Side-chain choices in a minibinder for an AsnC/Lrp ligand binding domain

The target was a protein from Nitrososphaerota that contains the ligand binding domain of AsnC/Lrp transcription regulators.

Target sequence: MPGAYVMVNTLPGMEKPVLDEIAQIPGVVSVEGVYGEFDLIVRIEVPVGNTVDFVINKLRKVSGIKSTRTVSTIDGERKSGTGMDYLGPPSD

The site combined a helix, a neighboring strand and the loops leading into them, and the design facing it was a 92-residue helical minibinder.

Starting design: HLTPEERREARYLRILEQLGILAADLAVDEPDSVWDEVLRTYRRLRNPKVSARKRKKILRDFRKFVFKNIDIPDPRERAELHRLFDAAIGVL

A model of the two together, with the target as the first chain:
């Protein structure tokens, strides 16, 4: 399924309400709070050519979003991990 | 096994999506009239019935609109928009 990742910054204090609202939008696969330059990272899966429409008509309408940065994923270039969990260094 | 015309269309649409996404992200704080024009123009540029000559004219007009109506203080983003416009026109 084609799609995108959208990095979101929110107004201060709006991180949780924005996360909760984004999670309900059709086409959103996941939304996570993140550390760093952005407050949230959103994975969307939308039909080809519809990412622009999604940003403008769905995401923009969520109150409390300050900015977005969107990257489309390349269709057919996604692979689920098949490795075991990273367990960290061995314990004594 | 795409024809040469189909490969050109696919390359154009890929560049156009990047352009539309960047414009949409940059417009997130702008008035409704700016968003409406971005989305309307993007949809028109995706329409396969619109000729390459018309697409070039629309892209040149859209570049003027974007730089007149959307605040883009980051010179890297301004440069990226110019590159995407040039690339889209150059494929047509």
């Amino acid at each position: 399924m084609p799609g995108a990742y959208v990095m979101v910054n929110t107004l201060p204090g709006m991180e949780k309400p924005v996360l909760d609202e984004i999670a309900q939008i059709p086409g959103v696969v996941s939304v996570e709070g993140v550390y760093g330059e952005f407050d949230l990272i959103v994975r969307i899966e939308v039909p080809v050519g519809n990412t622009v429409d999604f940003v403008i008509n769905k995401l923009r309408k969520v109150s409390g979003i300050k900015s977005t940065r969107t990257v489309s994923t390349i269709d057919g270039e996604r692979k689920s991990g098949t490795g075991m969990d990273y367990l960290g260094p061995p314990s004594d | 096994h795409l024809t040469p015309e189909e490969r050109r269309e696919a390359r154009y649409l890929r560049i156009l999506e990047q352009l539309g996404i960047l414009a949409a992200d940059l417009a997130v704080d702008e008035p409704d009239s700016v968003w409406d024009e971005v989305l309307r123009t993007y949809r028109r540029l995706r329409n396969p019935k619109v000729s390459a000559r018309k697409r070039k004219k629309i892209l040149r007009d859209f570049r003027k609109f974007v730089f007149k109506n959307i605040d883009i203080p980051d010179p890297r983003e301004r440069a990226e928009l110019h590159r995407l416009f040039d690339a889209a026109i150059g494929v047509l």

On the target, the helix supplied residues from T51 to R60, and the strand supplied residues from K66 to S72. The binder's first helix touched both, while its second lay mainly against the target helix. All structures and binding effects described here were computed, not measured. Each variant was compared with the template, the best design up to that point.

D25G, in the binder's first helix, ranked far lower than the starting design. The aspartate had rested against target T68, R69 and T70, hydrogen bonding to both threonines and to the backbone of T70. Glycine has no side chain to make those bonds, and the variant could not be placed reliably on the target.

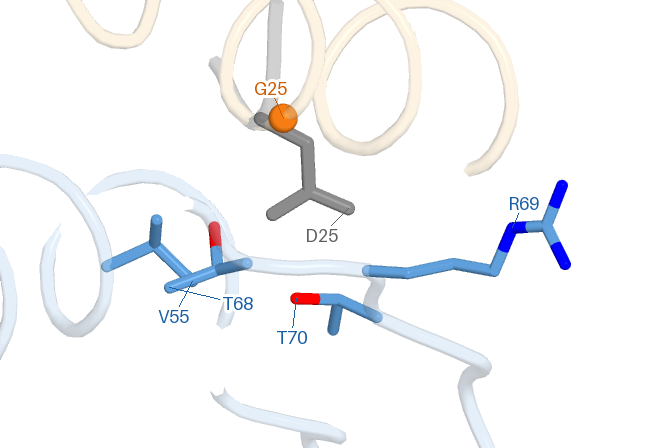
D25G laid onto the template's pose, with the old side chain in gray, the new residue in orange and target V55, T68, R69 and T70 in blue. Dashes in these pictures mark polar contacts in a single prediction; some don't hold up in repeat predictions, and the text doesn't count them.

With V28F, further along that helix, the modelled interaction got stronger. Valine had touched only target R60. Phenylalanine kept that contact, along with a hydrogen bond from its backbone, and also reached L59, I65, K66 and T68. The ring probably filled space between the target's helix and strand that valine was too short to occupy. This variant became the template.

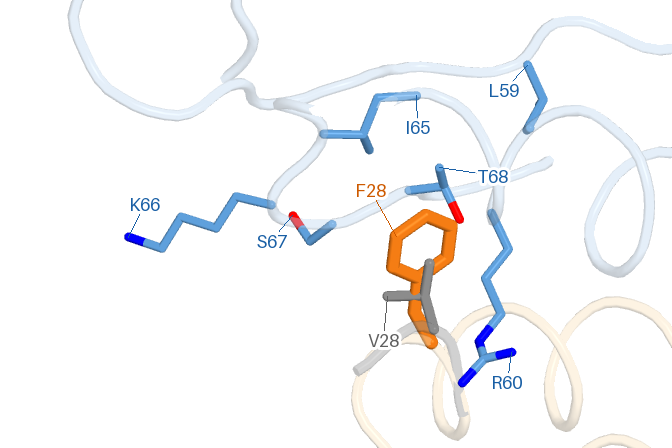
V28F with target L59, R60, I65, K66, S67 and T68.

F28M left predicted affinity about the same. Methionine lay against target R60, S67 and T68, without the ring's contacts to L59, I65 and K66. A long, flexible nonpolar side chain was apparently an adequate substitute, but the template kept F28.

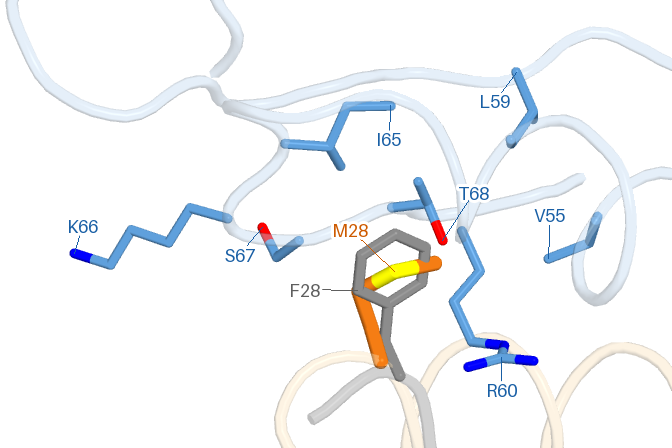
F28M among target residues including R60, I65, S67 and T68.

I21H, in the first helix, was computed to be unfavorable. Isoleucine had nestled against target T51 and T70. Histidine touched both, reached V52 and added hydrogen bonds to T51 and S72. Those bonds may not have repaid the cost of taking a polar ring out of water.

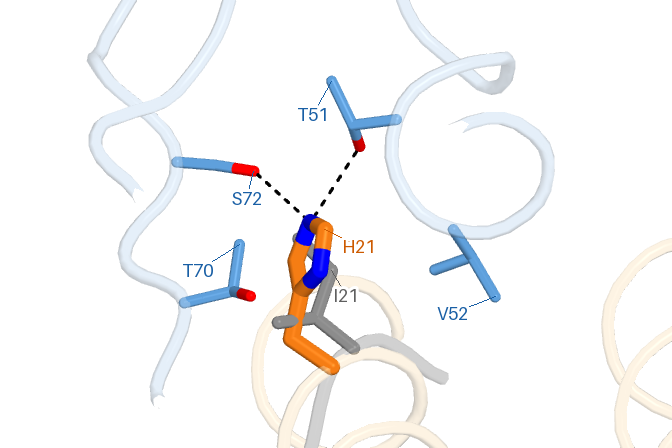
I21H beside target T51, V52, T70 and S72.

Predicted affinity also decreased with I21G. Glycine only grazed target V52 and T70, and binder A24 lost its contact with target I56, although binder R14 picked one up with target I74. Together with the histidine result, this suggested that position 21 needed nonpolar bulk.

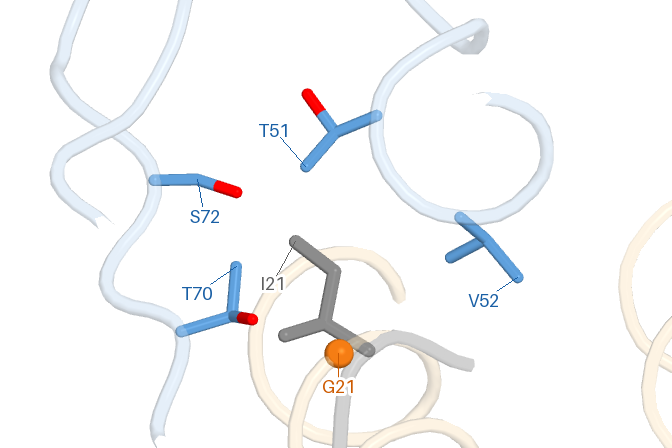
I21G beside target T51, V52, T70 and S72.

F28K ranked lower than the template. Lysine lay along target K66 and S67, giving up the ring's contacts with L59, R60, I65 and T68. It is long like methionine, but its positive charge probably suited neither the nonpolar part of this patch nor the nearby R60 and K66.

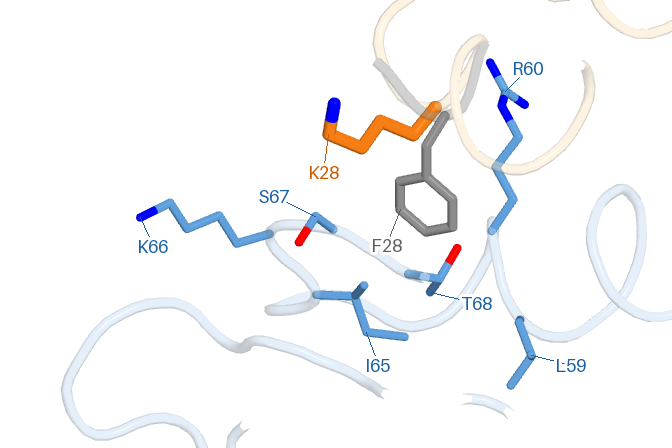
F28K with target L59, R60, I65, K66, S67 and T68.

D25K made the modelled interaction much weaker. No dependable binding arrangement emerged, so the lysine's contacts were unknown. It replaced a short hydrogen bond acceptor with a long, positively charged donor, a likely mismatch for the target's T68 and T70 and the arginine between them.

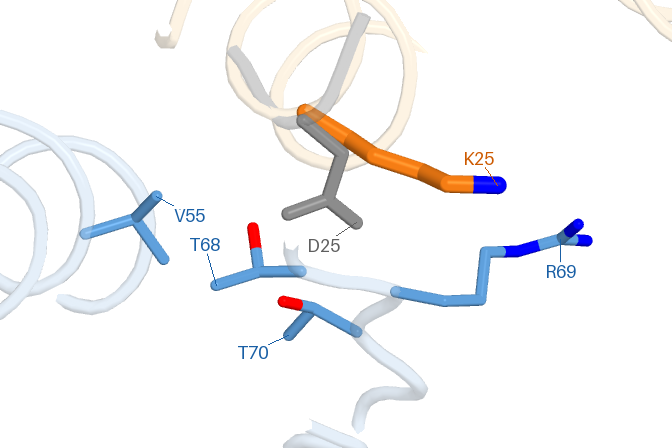
D25K laid onto the template's pose near target V55, T68, R69 and T70.

E17T, earlier in the first helix, decreased predicted affinity. Glutamate had formed a hydrogen bond with target S72, whereas threonine only brushed V48, V52 and S72. Threonine can make such bonds too, but it seemed too short to do so here.

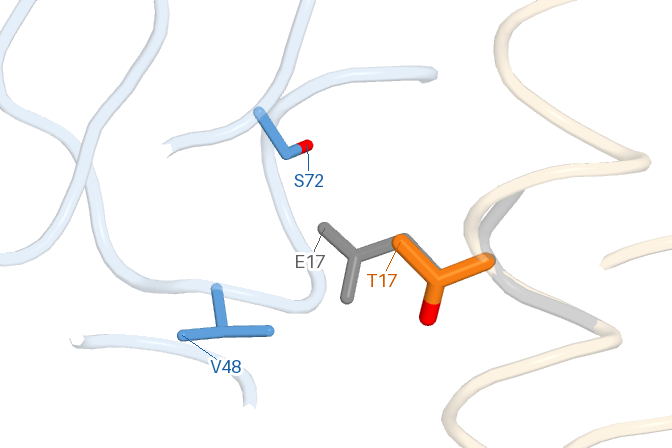
E17T near target V48 and S72, with the template laid onto the variant's pose.

D25I was computed to be strongly unfavorable, and its position on the target was uncertain. Isoleucine offers bulk but no side-chain oxygen, so nonpolar contact apparently could not replace the aspartate's hydrogen bonds to target T68 and T70.

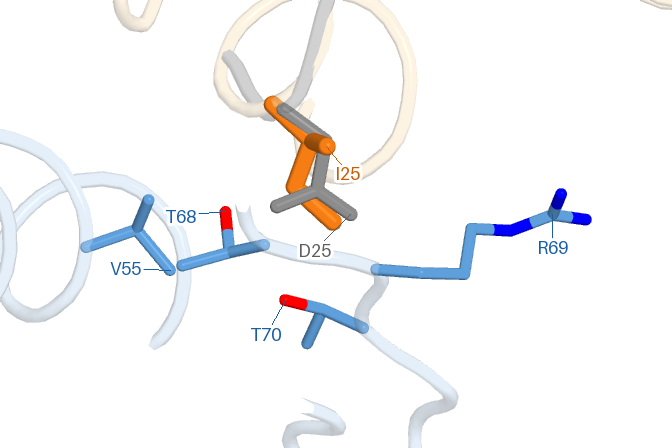
D25I laid onto the template's pose near target V55, T68, R69 and T70.

F28Y ranked about level with the template. Tyrosine covered much the same patch as phenylalanine and hydrogen bonded to the backbone of target L59, but the backbone bonds from binder positions 28 and 30 to target R60 disappeared. The gain and losses may have cancelled, and F28 stayed.

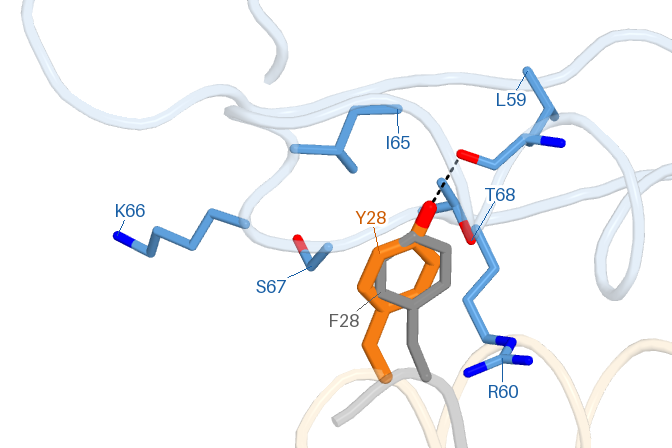
F28Y with target L59, R60, I65, K66, S67 and T68.

With E77D, in the binder's fourth helix, predicted affinity increased. Both glutamate and aspartate formed a salt bridge with target R69, so the contacts alone did not explain the gain. One possibility is that the shorter side chain gave up less freedom of movement in forming the pair. D77 joined F28 in the template.

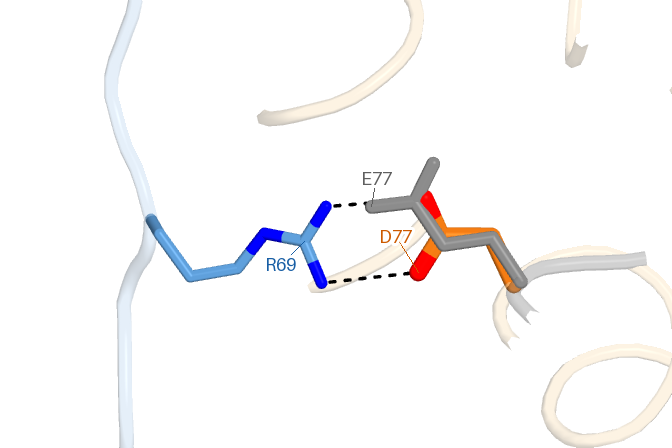
E77D next to target R69.

E30Q, in the loop after the first helix, was computed to be roughly neutral and was not kept. The glutamate's backbone had hydrogen bonded to target R60, while glutamine made no lasting contact. Binder R46 also slipped away from target G49. Neither interaction appeared to contribute much.

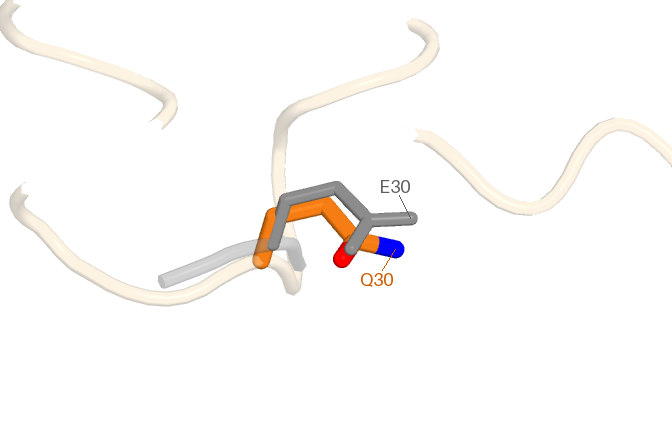
E30Q, with no target residue close enough to be drawn.

W35Y, in the second helix, made little difference to the modelled interaction. Tyrosine leaned on target I56 and R60 just as tryptophan had, so one large aromatic ring seemed to behave much like the other. The template was unchanged.

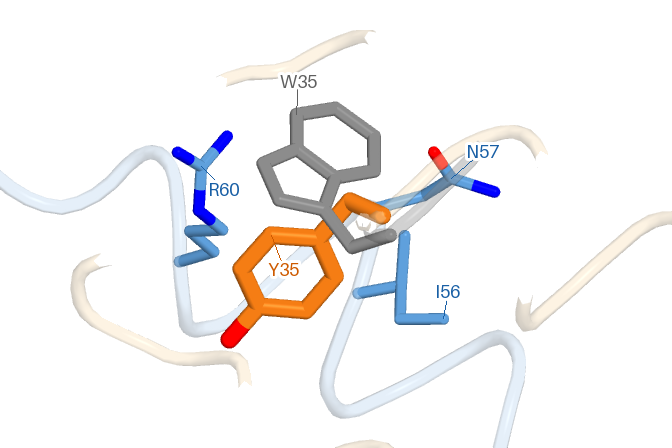
W35Y facing target I56, N57 and R60.

W35A ranked far higher than the template. Alanine kept the contact with target R60 and lost the one with I56, but other binder residues gained: F28 reached target V55, V38 met target I56, and L39 met target V52. Binder Y42 lost its hydrogen bond to the backbone of target G49. A bulky ring at position 35, whether tryptophan or tyrosine, may have kept its neighbors from settling onto the target helix. A35 was carried forward with F28 and D77.

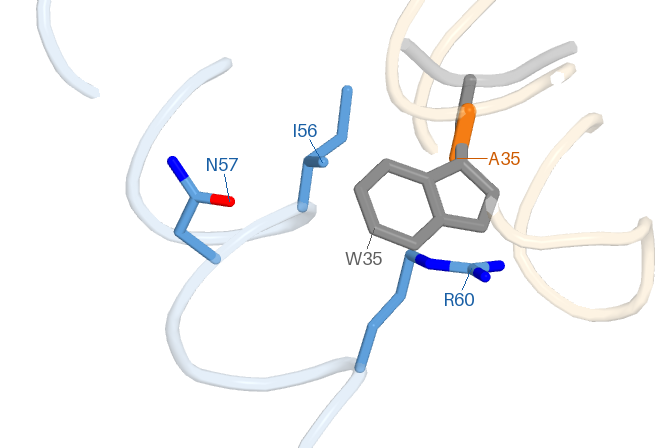
W35A facing target I56, N57 and R60.

On this template, D25H sharply decreased predicted affinity. Histidine touched target T68 and R69 and hydrogen bonded to the T68 backbone, but the aspartate's bonds to both threonine side chains and the T70 backbone were gone. Binder F28 also lost touch with target S67, while binder Y42 regained its bond to target G49. As glycine, lysine and isoleucine had also suggested, the strand seemed to call for a compact carboxylate.

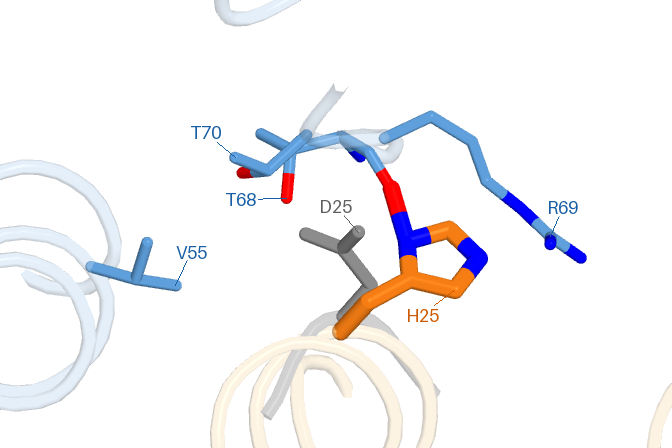
D25H near target V55, T68, R69 and T70.

The ranking hardly moved with R46M, in the second helix. Arginine had rested against target G49, which methionine only skimmed. The arginine had no salt bridge with the target to lose, which may explain why its charge was dispensable. R46 remained in the template.

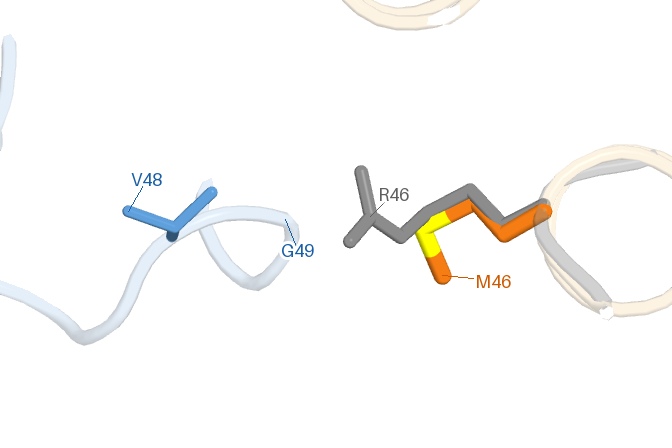
R46M beside target V48 and G49.

L22H, in the first helix, left the modelled interaction about as strong as before. Leucine and histidine both made only glancing contact with target R69, suggesting a tolerant position at the rim of the interface. The bond from binder Y42 to the backbone of target G49 returned without evident benefit, and the substitution was not adopted.

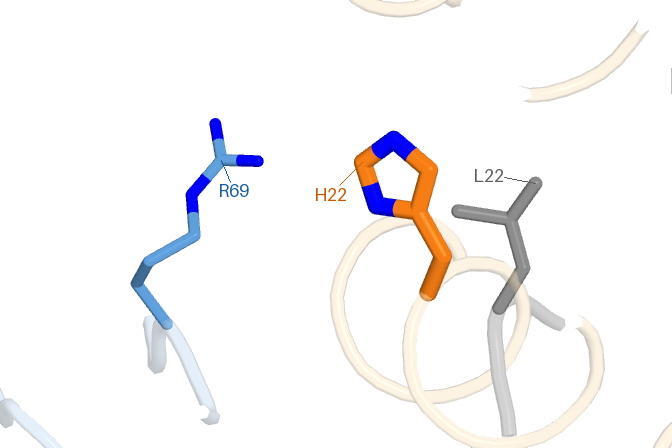
L22H next to target R69.

The best design overall carried V28F, W35A and E77D. It ranked far higher than the start, and its interface was predicted with confidence.

Final design: HLTPEERREARYLRILEQLGILAADLAFDEPDSVADEVLRTYRRLRNPKVSARKRKKILRDFRKFVFKNIDIPDPRDRAELHRLFDAAIGVL

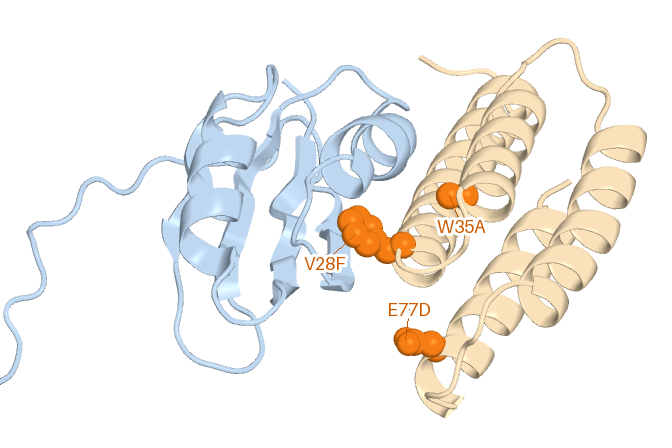
The final complex, with the target in pale blue, the binder in pale orange and the side chains that differ from the start as orange spheres.

Against this target, the predictions favored above all an aspartate at binder position 25, hydrogen bonded to T68 and T70 of the target strand. Glycine, lysine, isoleucine and histidine all ranked far lower there. Nearby, the preferred binder residues were a nonpolar isoleucine at 21 over histidine or glycine, a glutamate at 17 long enough to reach target S72, and aspartate over glutamate at 77, opposite target R69.

Between the target's strand and helix, the predictions favored a large, uncharged side chain at binder position 28, with phenylalanine, methionine and tyrosine about equal and valine and lysine behind. At binder position 35 they favored alanine over a large ring, probably because it let binder F28, V38 and L39 close in on the target's nonpolar V52, V55 and I56. Binder positions 22, 30 and 46 each tolerated the one substitution tried. The choices to avoid were replacing D25, shrinking position 17 or 21, making 21 polar, putting a positive charge at 28 and crowding position 35.